# Shaping a nanobody against an acyl carrier protein

A lone arginine, set just after a proline in a loop, supplied the only positive side chain in a site otherwise rich in leucines, prolines and acidic residues. The target was the acyl carrier protein of Actinomadura viridis, and the binder was a nanobody.

Target sequence: MNGTPDGARDLGAQDLGTPDLGTLTAEVERIVTGGEPIDPRRPIGEQAAADSARMVELAIVLEDELGAELPDDADLRTLSVADLLALLP

Starting nanobody: QVQLQESGGGLVQAGGSLRLSCTYSGQTSSIIKSGWFRQAPGKERETVATIVFAVSLTQYADAVKGRFTISRDNAKDTVYLEMNSLKPEDTAVYYCASLVPVDTYSNETNWGQGTQVTVSS

Predicted structure:
């Protein structure tokens, strides 16, 4: 037994339509940085001067296209791309 | 790496309460998300509750909403599942799990060994 129970879904299991971390990183780069690379493990705001319009666009993509439930008071600039992935269903 | 140890399971009468603990050790600052899962005999393991560490966002299975609470004590590297109004159908082995990075673009889930919860009539 390797500690993984039978038939279980894990915390990071992906289904069709849910991106992997690399795919989500590329989307955040496209939306927020205009293609400049970011480290998916560091907060977005530490790596990019993301204006509020780009952050609103990111929130819309996360909620409307990817099904995220974002906390009302979340400042996405304080989150990493890995954090954003963890918020997807 | 991160190791997980559950505790707090046991036998309890229907209507009772129990608190499970999951203590992490190792590189605990890397944990992105934690959760509790359960598996009853002959059934698939199911998600019970999750918490996303960066924003403390909690989510619950419909069957446990209003009765169970997931919470985190950052100072103790511990996540709890407080279970109230327990029912016989809550009987299962409960597993804690944590989502941690493997490399720049990959995560993995680490699992505890499980703790038995038995709810009698």

Every structure and binding outcome described here was computed, not measured. Numbering runs sequentially along each chain, without an antibody scheme.

At the start, the nanobody's CDR3 loop hydrogen-bonded to target Arg41, while CDR1 and CDR2 lay against the target helix containing Ala82 to Leu87. This design served as the current lead, on which variants were built until one surpassed it.

## 1. S34M and E108L

Predicted binding was reduced by S34M with E108L. Binder Ser34 had only grazed target Leu11, and binder Glu108 had no steady partner. The variant could not be placed reliably, and such sparse contacts did not explain why.

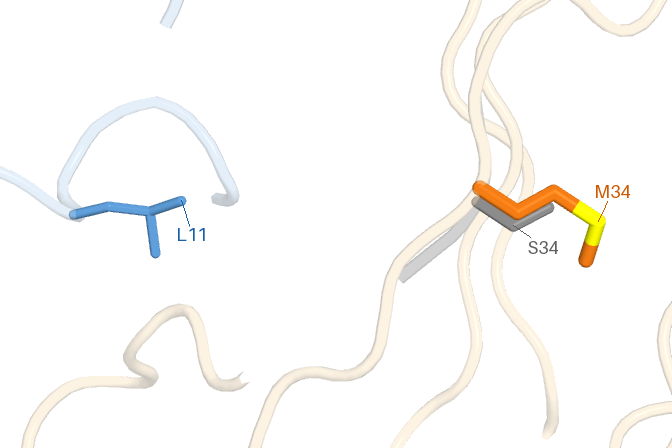
S34M near target Leu11, with the old side chain gray, the new one orange and target residues blue. Here and below, any dashes link polar atoms that lie close in one sampled model; only those that persist from model to model count as bonds in the text.

## 2. K33Y and S34Y

K33Y and S34Y were predicted to destabilize the complex severely, leaving no dependable structure. Binder Lys33 had packed against target Ala86 and hydrogen-bonded to its backbone. A rigid ring may have been unable to reproduce that reach.

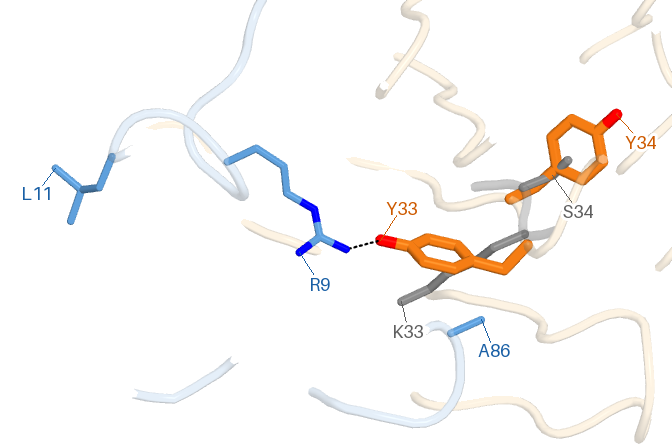
K33Y and S34Y with target Arg9, Leu11 and Ala86.

## 3. S98V, L99E and Y105H

Together, S98V, L99E and Y105H were predicted to be very harmful. Binder Leu99 had rested on target Leu11, which binder Ser98 brushed, and binder Tyr105 had covered target Gly22, Thr25 and Pro40. The new arrangement was uncertain, but placing a charge against leucine was one plausible cost.

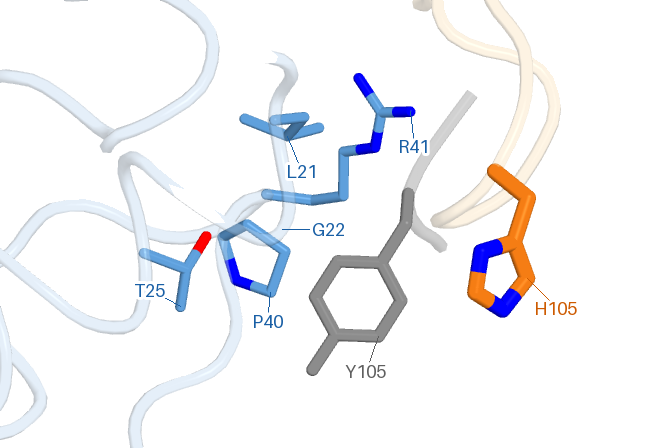
Y105H overlaid on the earlier pose, with target Gly22, Thr25 and Pro40.

## 4. T50H, A97K and T109V

With T50H, A97K and T109V, predicted binding was sharply reduced. All three original residues had lain near target Leu11, and binder Thr109 also touched target Asp10. No convincing complex emerged, perhaps because a long, charged lysine fitted poorly in an alanine's space.

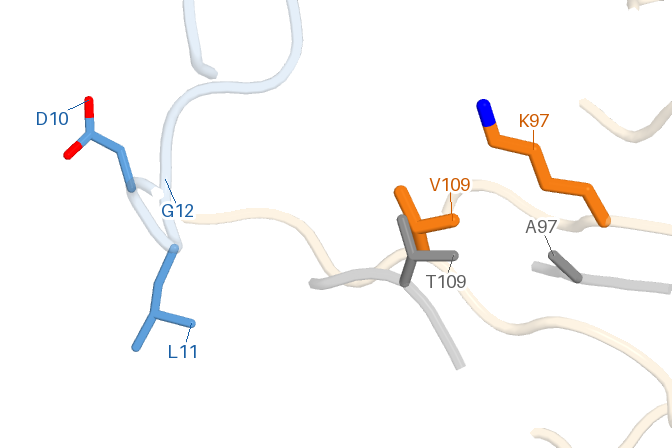
T109V and A97K with target Asp10, Leu11 and Gly12.

## 5. S34D and L99Y

The pair S34D and L99Y was predicted to be strongly destabilizing, and its orientation was unresolved. A carboxylate and a bulky phenol replaced two binder side chains beside target Leu11. Either could have disturbed that nonpolar contact.

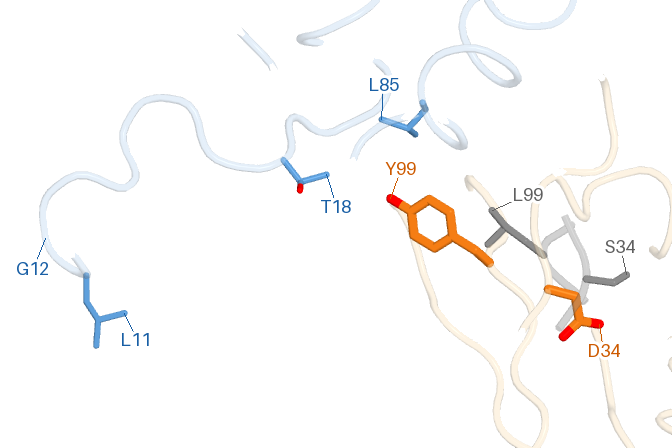
L99Y and S34D with target Leu11, Thr18 and Leu85.

## 6. T50F and V102W

T50F and V102W greatly reduced predicted binding. Binder Thr50 had just reached target Leu11, as binder Val102 had target Arg41. Large rings offered more packing surface, but with no trustworthy structure, crowding remained only a possible explanation.

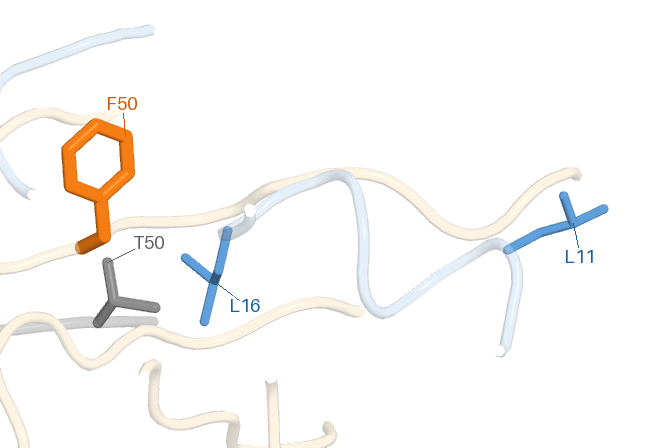
T50F with target Leu11 and Leu16.

## 7. V55G and D103W

Combining V55G with D103W was predicted to be very harmful. Glycine removed the binder side chain that had met target Pro71 and Leu79, while tryptophan may have displaced a backbone hydrogen bond to target Arg41. The variant's placement was doubtful, and the starting design remained the current lead.

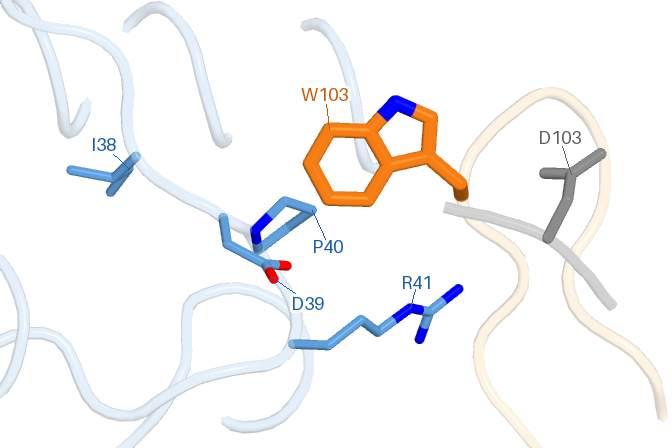
D103W overlaid on the earlier pose, with target Asp39, Pro40 and Arg41.

## 8. S29D, L57F and P101V

Predicted binding was improved by S29D, L57F and P101V, and this variant became the current lead. Binder Phe57 packed against target Glu69 and Pro71, whereas leucine had touched target Leu87. Binder Val101 kept proline's contact with target Arg41 and added Leu21, while binder Asp29 only skimmed that arginine.

Elsewhere, binder Leu99 reached target Leu85, and binder Lys33 gained a hydrogen bond to the target's Leu88 backbone. Three CDR3 hydrogen bonds to target Arg41 disappeared, suggesting that the new contacts outweighed them.

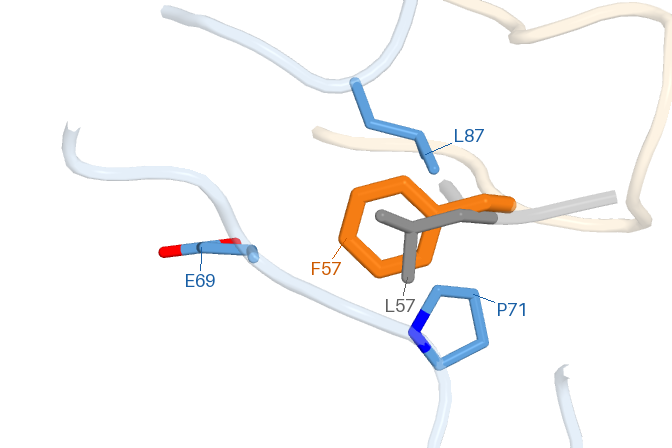
L57F with target Glu69, Pro71 and Leu87.

## 9. K33R and T104D

K33R and T104D were predicted to stabilize the complex, and both were carried forward. Binder Arg33 kept lysine's hydrogen bonds to the backbone of target Ala86 and Leu88, a role suited to its several donors, but no longer touched target Leu11.

Binder Asp104 stayed against target Pro40 and added a salt bridge to Arg41, despite the like charge of target Asp39 nearby. The nanobody shifted, and its Tyr105 left target Thr25 and Pro40.

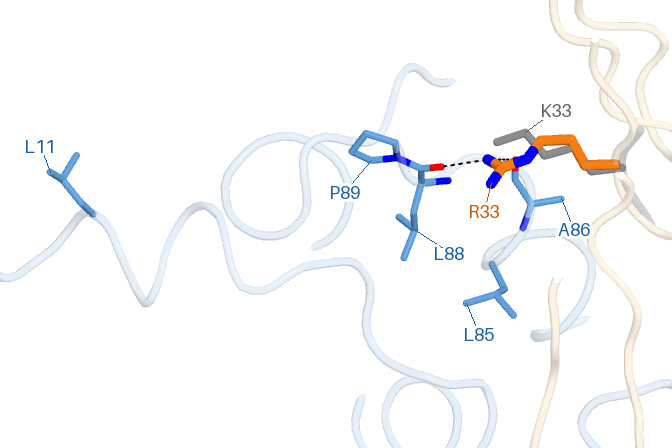
K33R with target Leu11, Ala86 and Leu88.

## 10. V55I and S56D

V55I with S56D was predicted to be helpful, giving a new current lead. Binder Ile55 kept target Pro71 but lost Leu79, and binder Phe57 traded target Glu69 for Leu87. Neither serine nor aspartate at binder position 56 had a steady partner, so the contacts offered no clear cause.

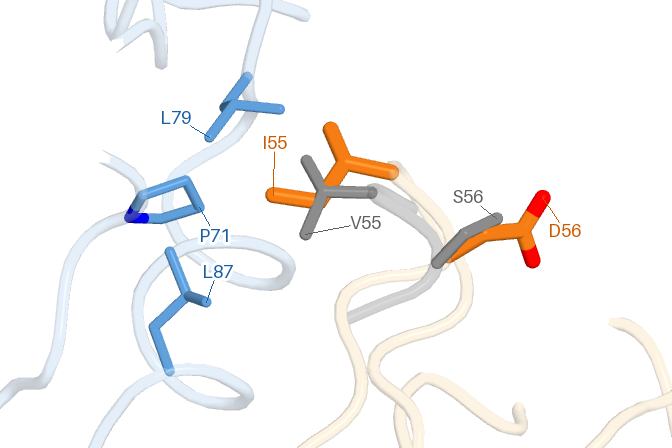
V55I and S56D with target Pro71, Leu79 and Leu87.

## 11. D29S, I55V and N107A

Under D29S, I55V and N107A, predicted binding was reduced. Binder position 29 made no steady contact either way, and binder Val55 regained target Leu79. Binder Asn107, however, had packed against target Asp20 and Leu85 and hydrogen-bonded to the Leu21 backbone, a bond alanine's methyl group cannot make. The nanobody moved and its Val101 lost target Leu21, losses that plausibly outweighed a new backbone bond from binder Tyr105.

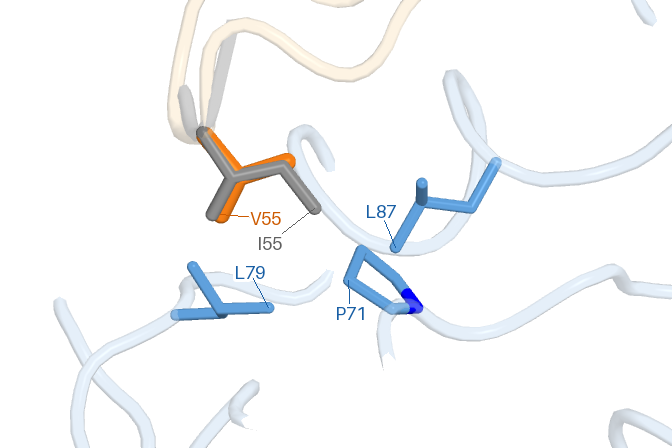
I55V with target Pro71, Leu79 and Leu87, the old binder overlaid on the new pose.

## 12. S34L and V100D

S34L and V100D left predicted binding essentially unchanged and were not kept. Neither position engaged the target steadily before or after, which may explain the tolerance. Binder Phe57 picked up target Glu69 as binder Ile55 released Pro71.

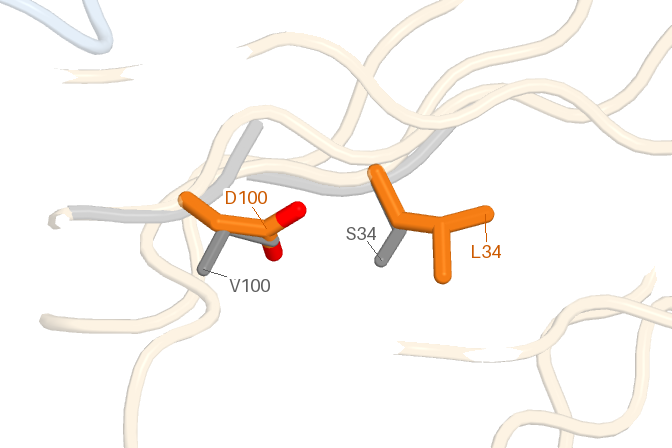
S34L and V100D, with no target residue close enough to draw.

## 13. I32M and L99W

I32M and L99W were predicted to destabilize the complex markedly. Binder Ile32 had spanned target Ala82, Leu85 and Ala86, but methionine reached only Ala82. Binder Trp99 added Ala86 to leucine's contact with target Leu85. This helix face seemed to suit compact, branched side chains better than long or bulky ones.

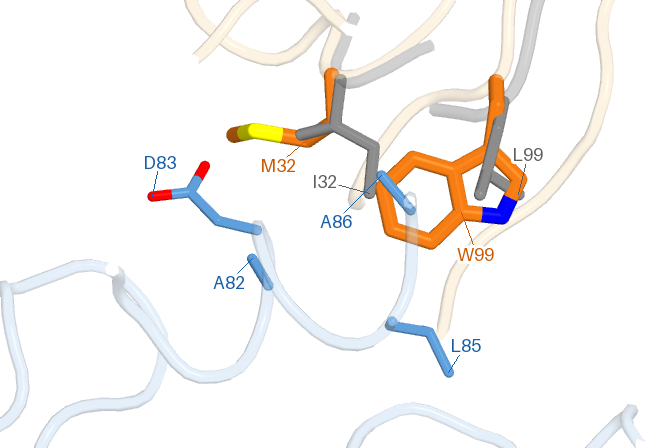
I32M and L99W with target Ala82, Leu85 and Ala86.

## 14. S106M and N107Y

Predicted binding was heavily reduced after S106M and N107Y, and no reliable complex was obtained. Binder Ser106 had only brushed target Leu21, but binder Asn107 had bonded to that residue's backbone. Tyrosine was probably too large to take over the small amide's role.

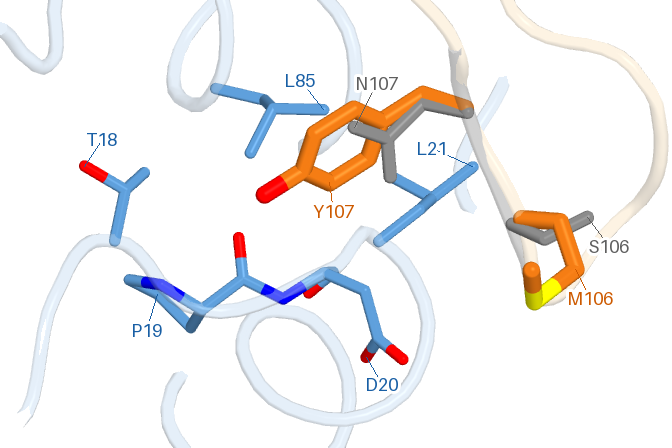
N107Y and S106M overlaid on the earlier pose, with target Asp20, Leu21 and Leu85.

## 15. L99I and D104K

The mutations L99I and D104K were predicted to be very harmful. Binder Ile99 lost leucine's contact with target Leu85, suggesting that branch position mattered. Binder Lys104 still touched target Pro40 and removed the like-charge pairing with Asp39, but put a positive charge near Arg41. The nanobody shifted, and its Arg33 lost the bond to target Ala86.

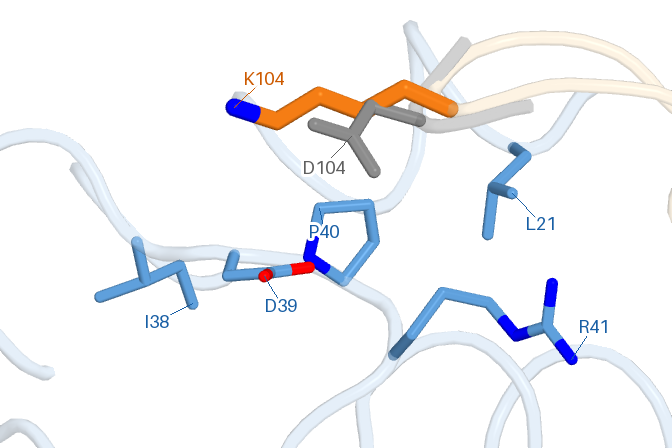
D104K with target Asp39, Pro40 and Arg41.

## 16. F57R and Y105F

F57R plus Y105F reduced predicted binding. Binder Arg57 hydrogen-bonded to the backbone of target Glu69 but gave up phenylalanine's packing on Pro71 and Leu87, although binder Ile55 now reached that leucine. Binder Phe105 preserved the backbone-to-backbone bond with target Gly22, making the ring lost at position 57 the likelier cause.

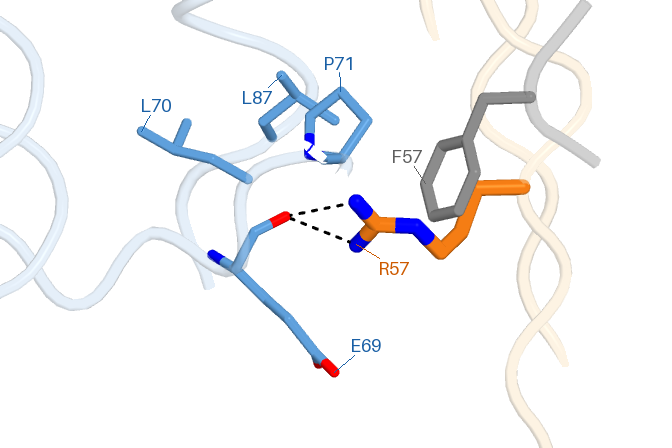
F57R with target Glu69, Pro71 and Leu87.

## 17. I31M, S34L and F53I

I31M, S34L and F53I were predicted to be helpful, and the variant became the current lead. None of these positions held a steady target contact before or after. Binder Phe57 gained target Glu69 and binder Ile55 lost Pro71, but variant 12 had shown that same exchange without benefit. The contacts therefore left the gain unexplained.

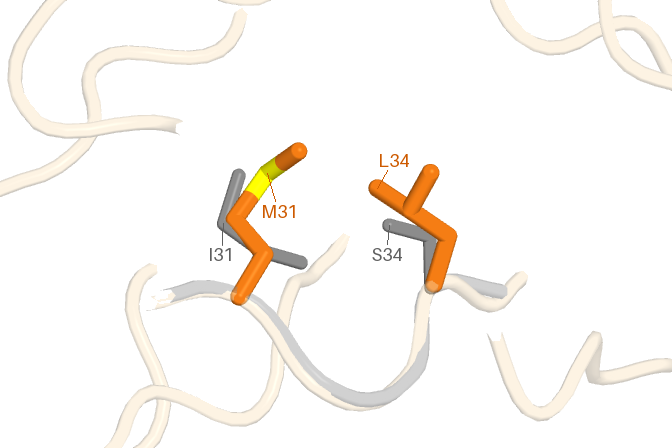
I31M and S34L, with no target residue close enough to draw.

## 18. V101P, Y105R and S106H

V101P, Y105R and S106H were predicted to destabilize the complex greatly. Binder Pro101 made a backbone hydrogen bond to target Arg41 but lost valine's packing on Leu21. Binder Arg105 only grazed target Asp20, and binder His106 had no steady partner. The backbone bond to target Gly22 passed from binder position 105 to Asp104, which left target Pro40, while binder Leu99 lost target Leu85. CDR3 appeared to have rearranged.

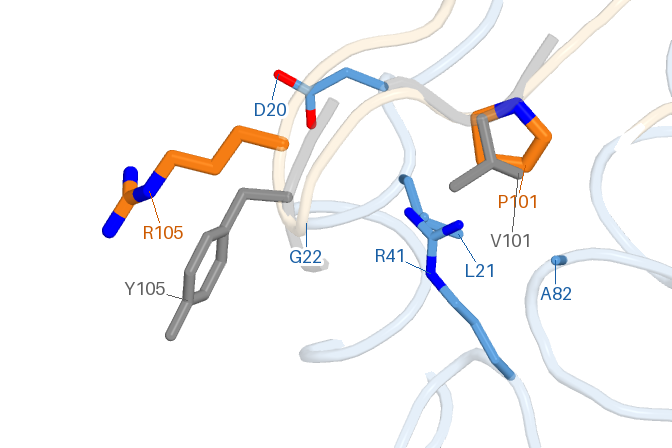
V101P and Y105R with target Asp20, Leu21, Gly22 and Arg41.

## The resulting design

Variant 17 was the best overall, with a confidently modelled interface and predicted binding greatly improved over the start. It carried S29D, I31M, K33R, S34L, F53I, V55I, S56D, L57F, P101V and T104D.

Final nanobody: QVQLQESGGGLVQAGGSLRLSCTYSGQTDSMIRLGWFRQAPGKERETVATIVIAIDFTQYADAVKGRFTISRDNAKDTVYLEMNSLKPEDTAVYYCASLVVVDDYSNETNWGQGTQVTVSS

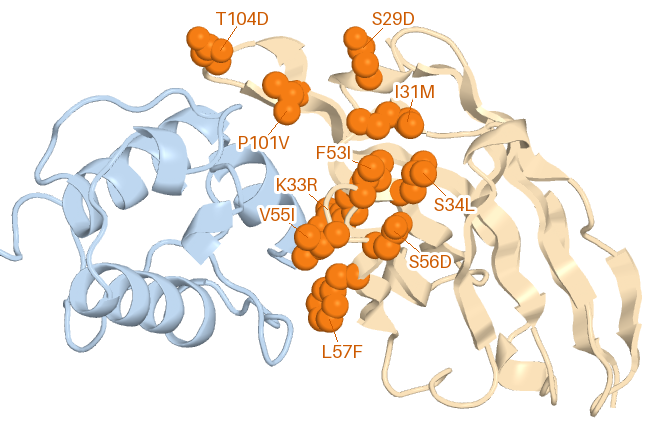
The final complex, with the target pale blue, the binder pale orange and side chains that differ from the start as orange spheres.

## What the target wants from a binder

Because mutations always came in groups, preferences at single positions remained inferences. Along the target's Ala82 to Leu87 helix, the predictions favored compact nonpolar side chains: binder Ile32, Val52, Ala54 and Leu99. They also favored a long hydrogen-bond donor, binder Arg33, for the backbone of target Ala86 and Leu88, and an aromatic ring, binder Phe57, over target Pro71 and Leu87.

Around target Leu21 and Gly22, they favored binder Val101 for packing, Asn107 for its small amide and Tyr105 for its backbone bond. Beside target Arg41, they favored the negative charge of binder Asp104, even with target Asp39 close by.

The predictions argued against replacing binder Leu99 or Asn107, putting large rings at binder positions 33, 99 or 107, and introducing positive charge at binder positions 57, 104 or 105.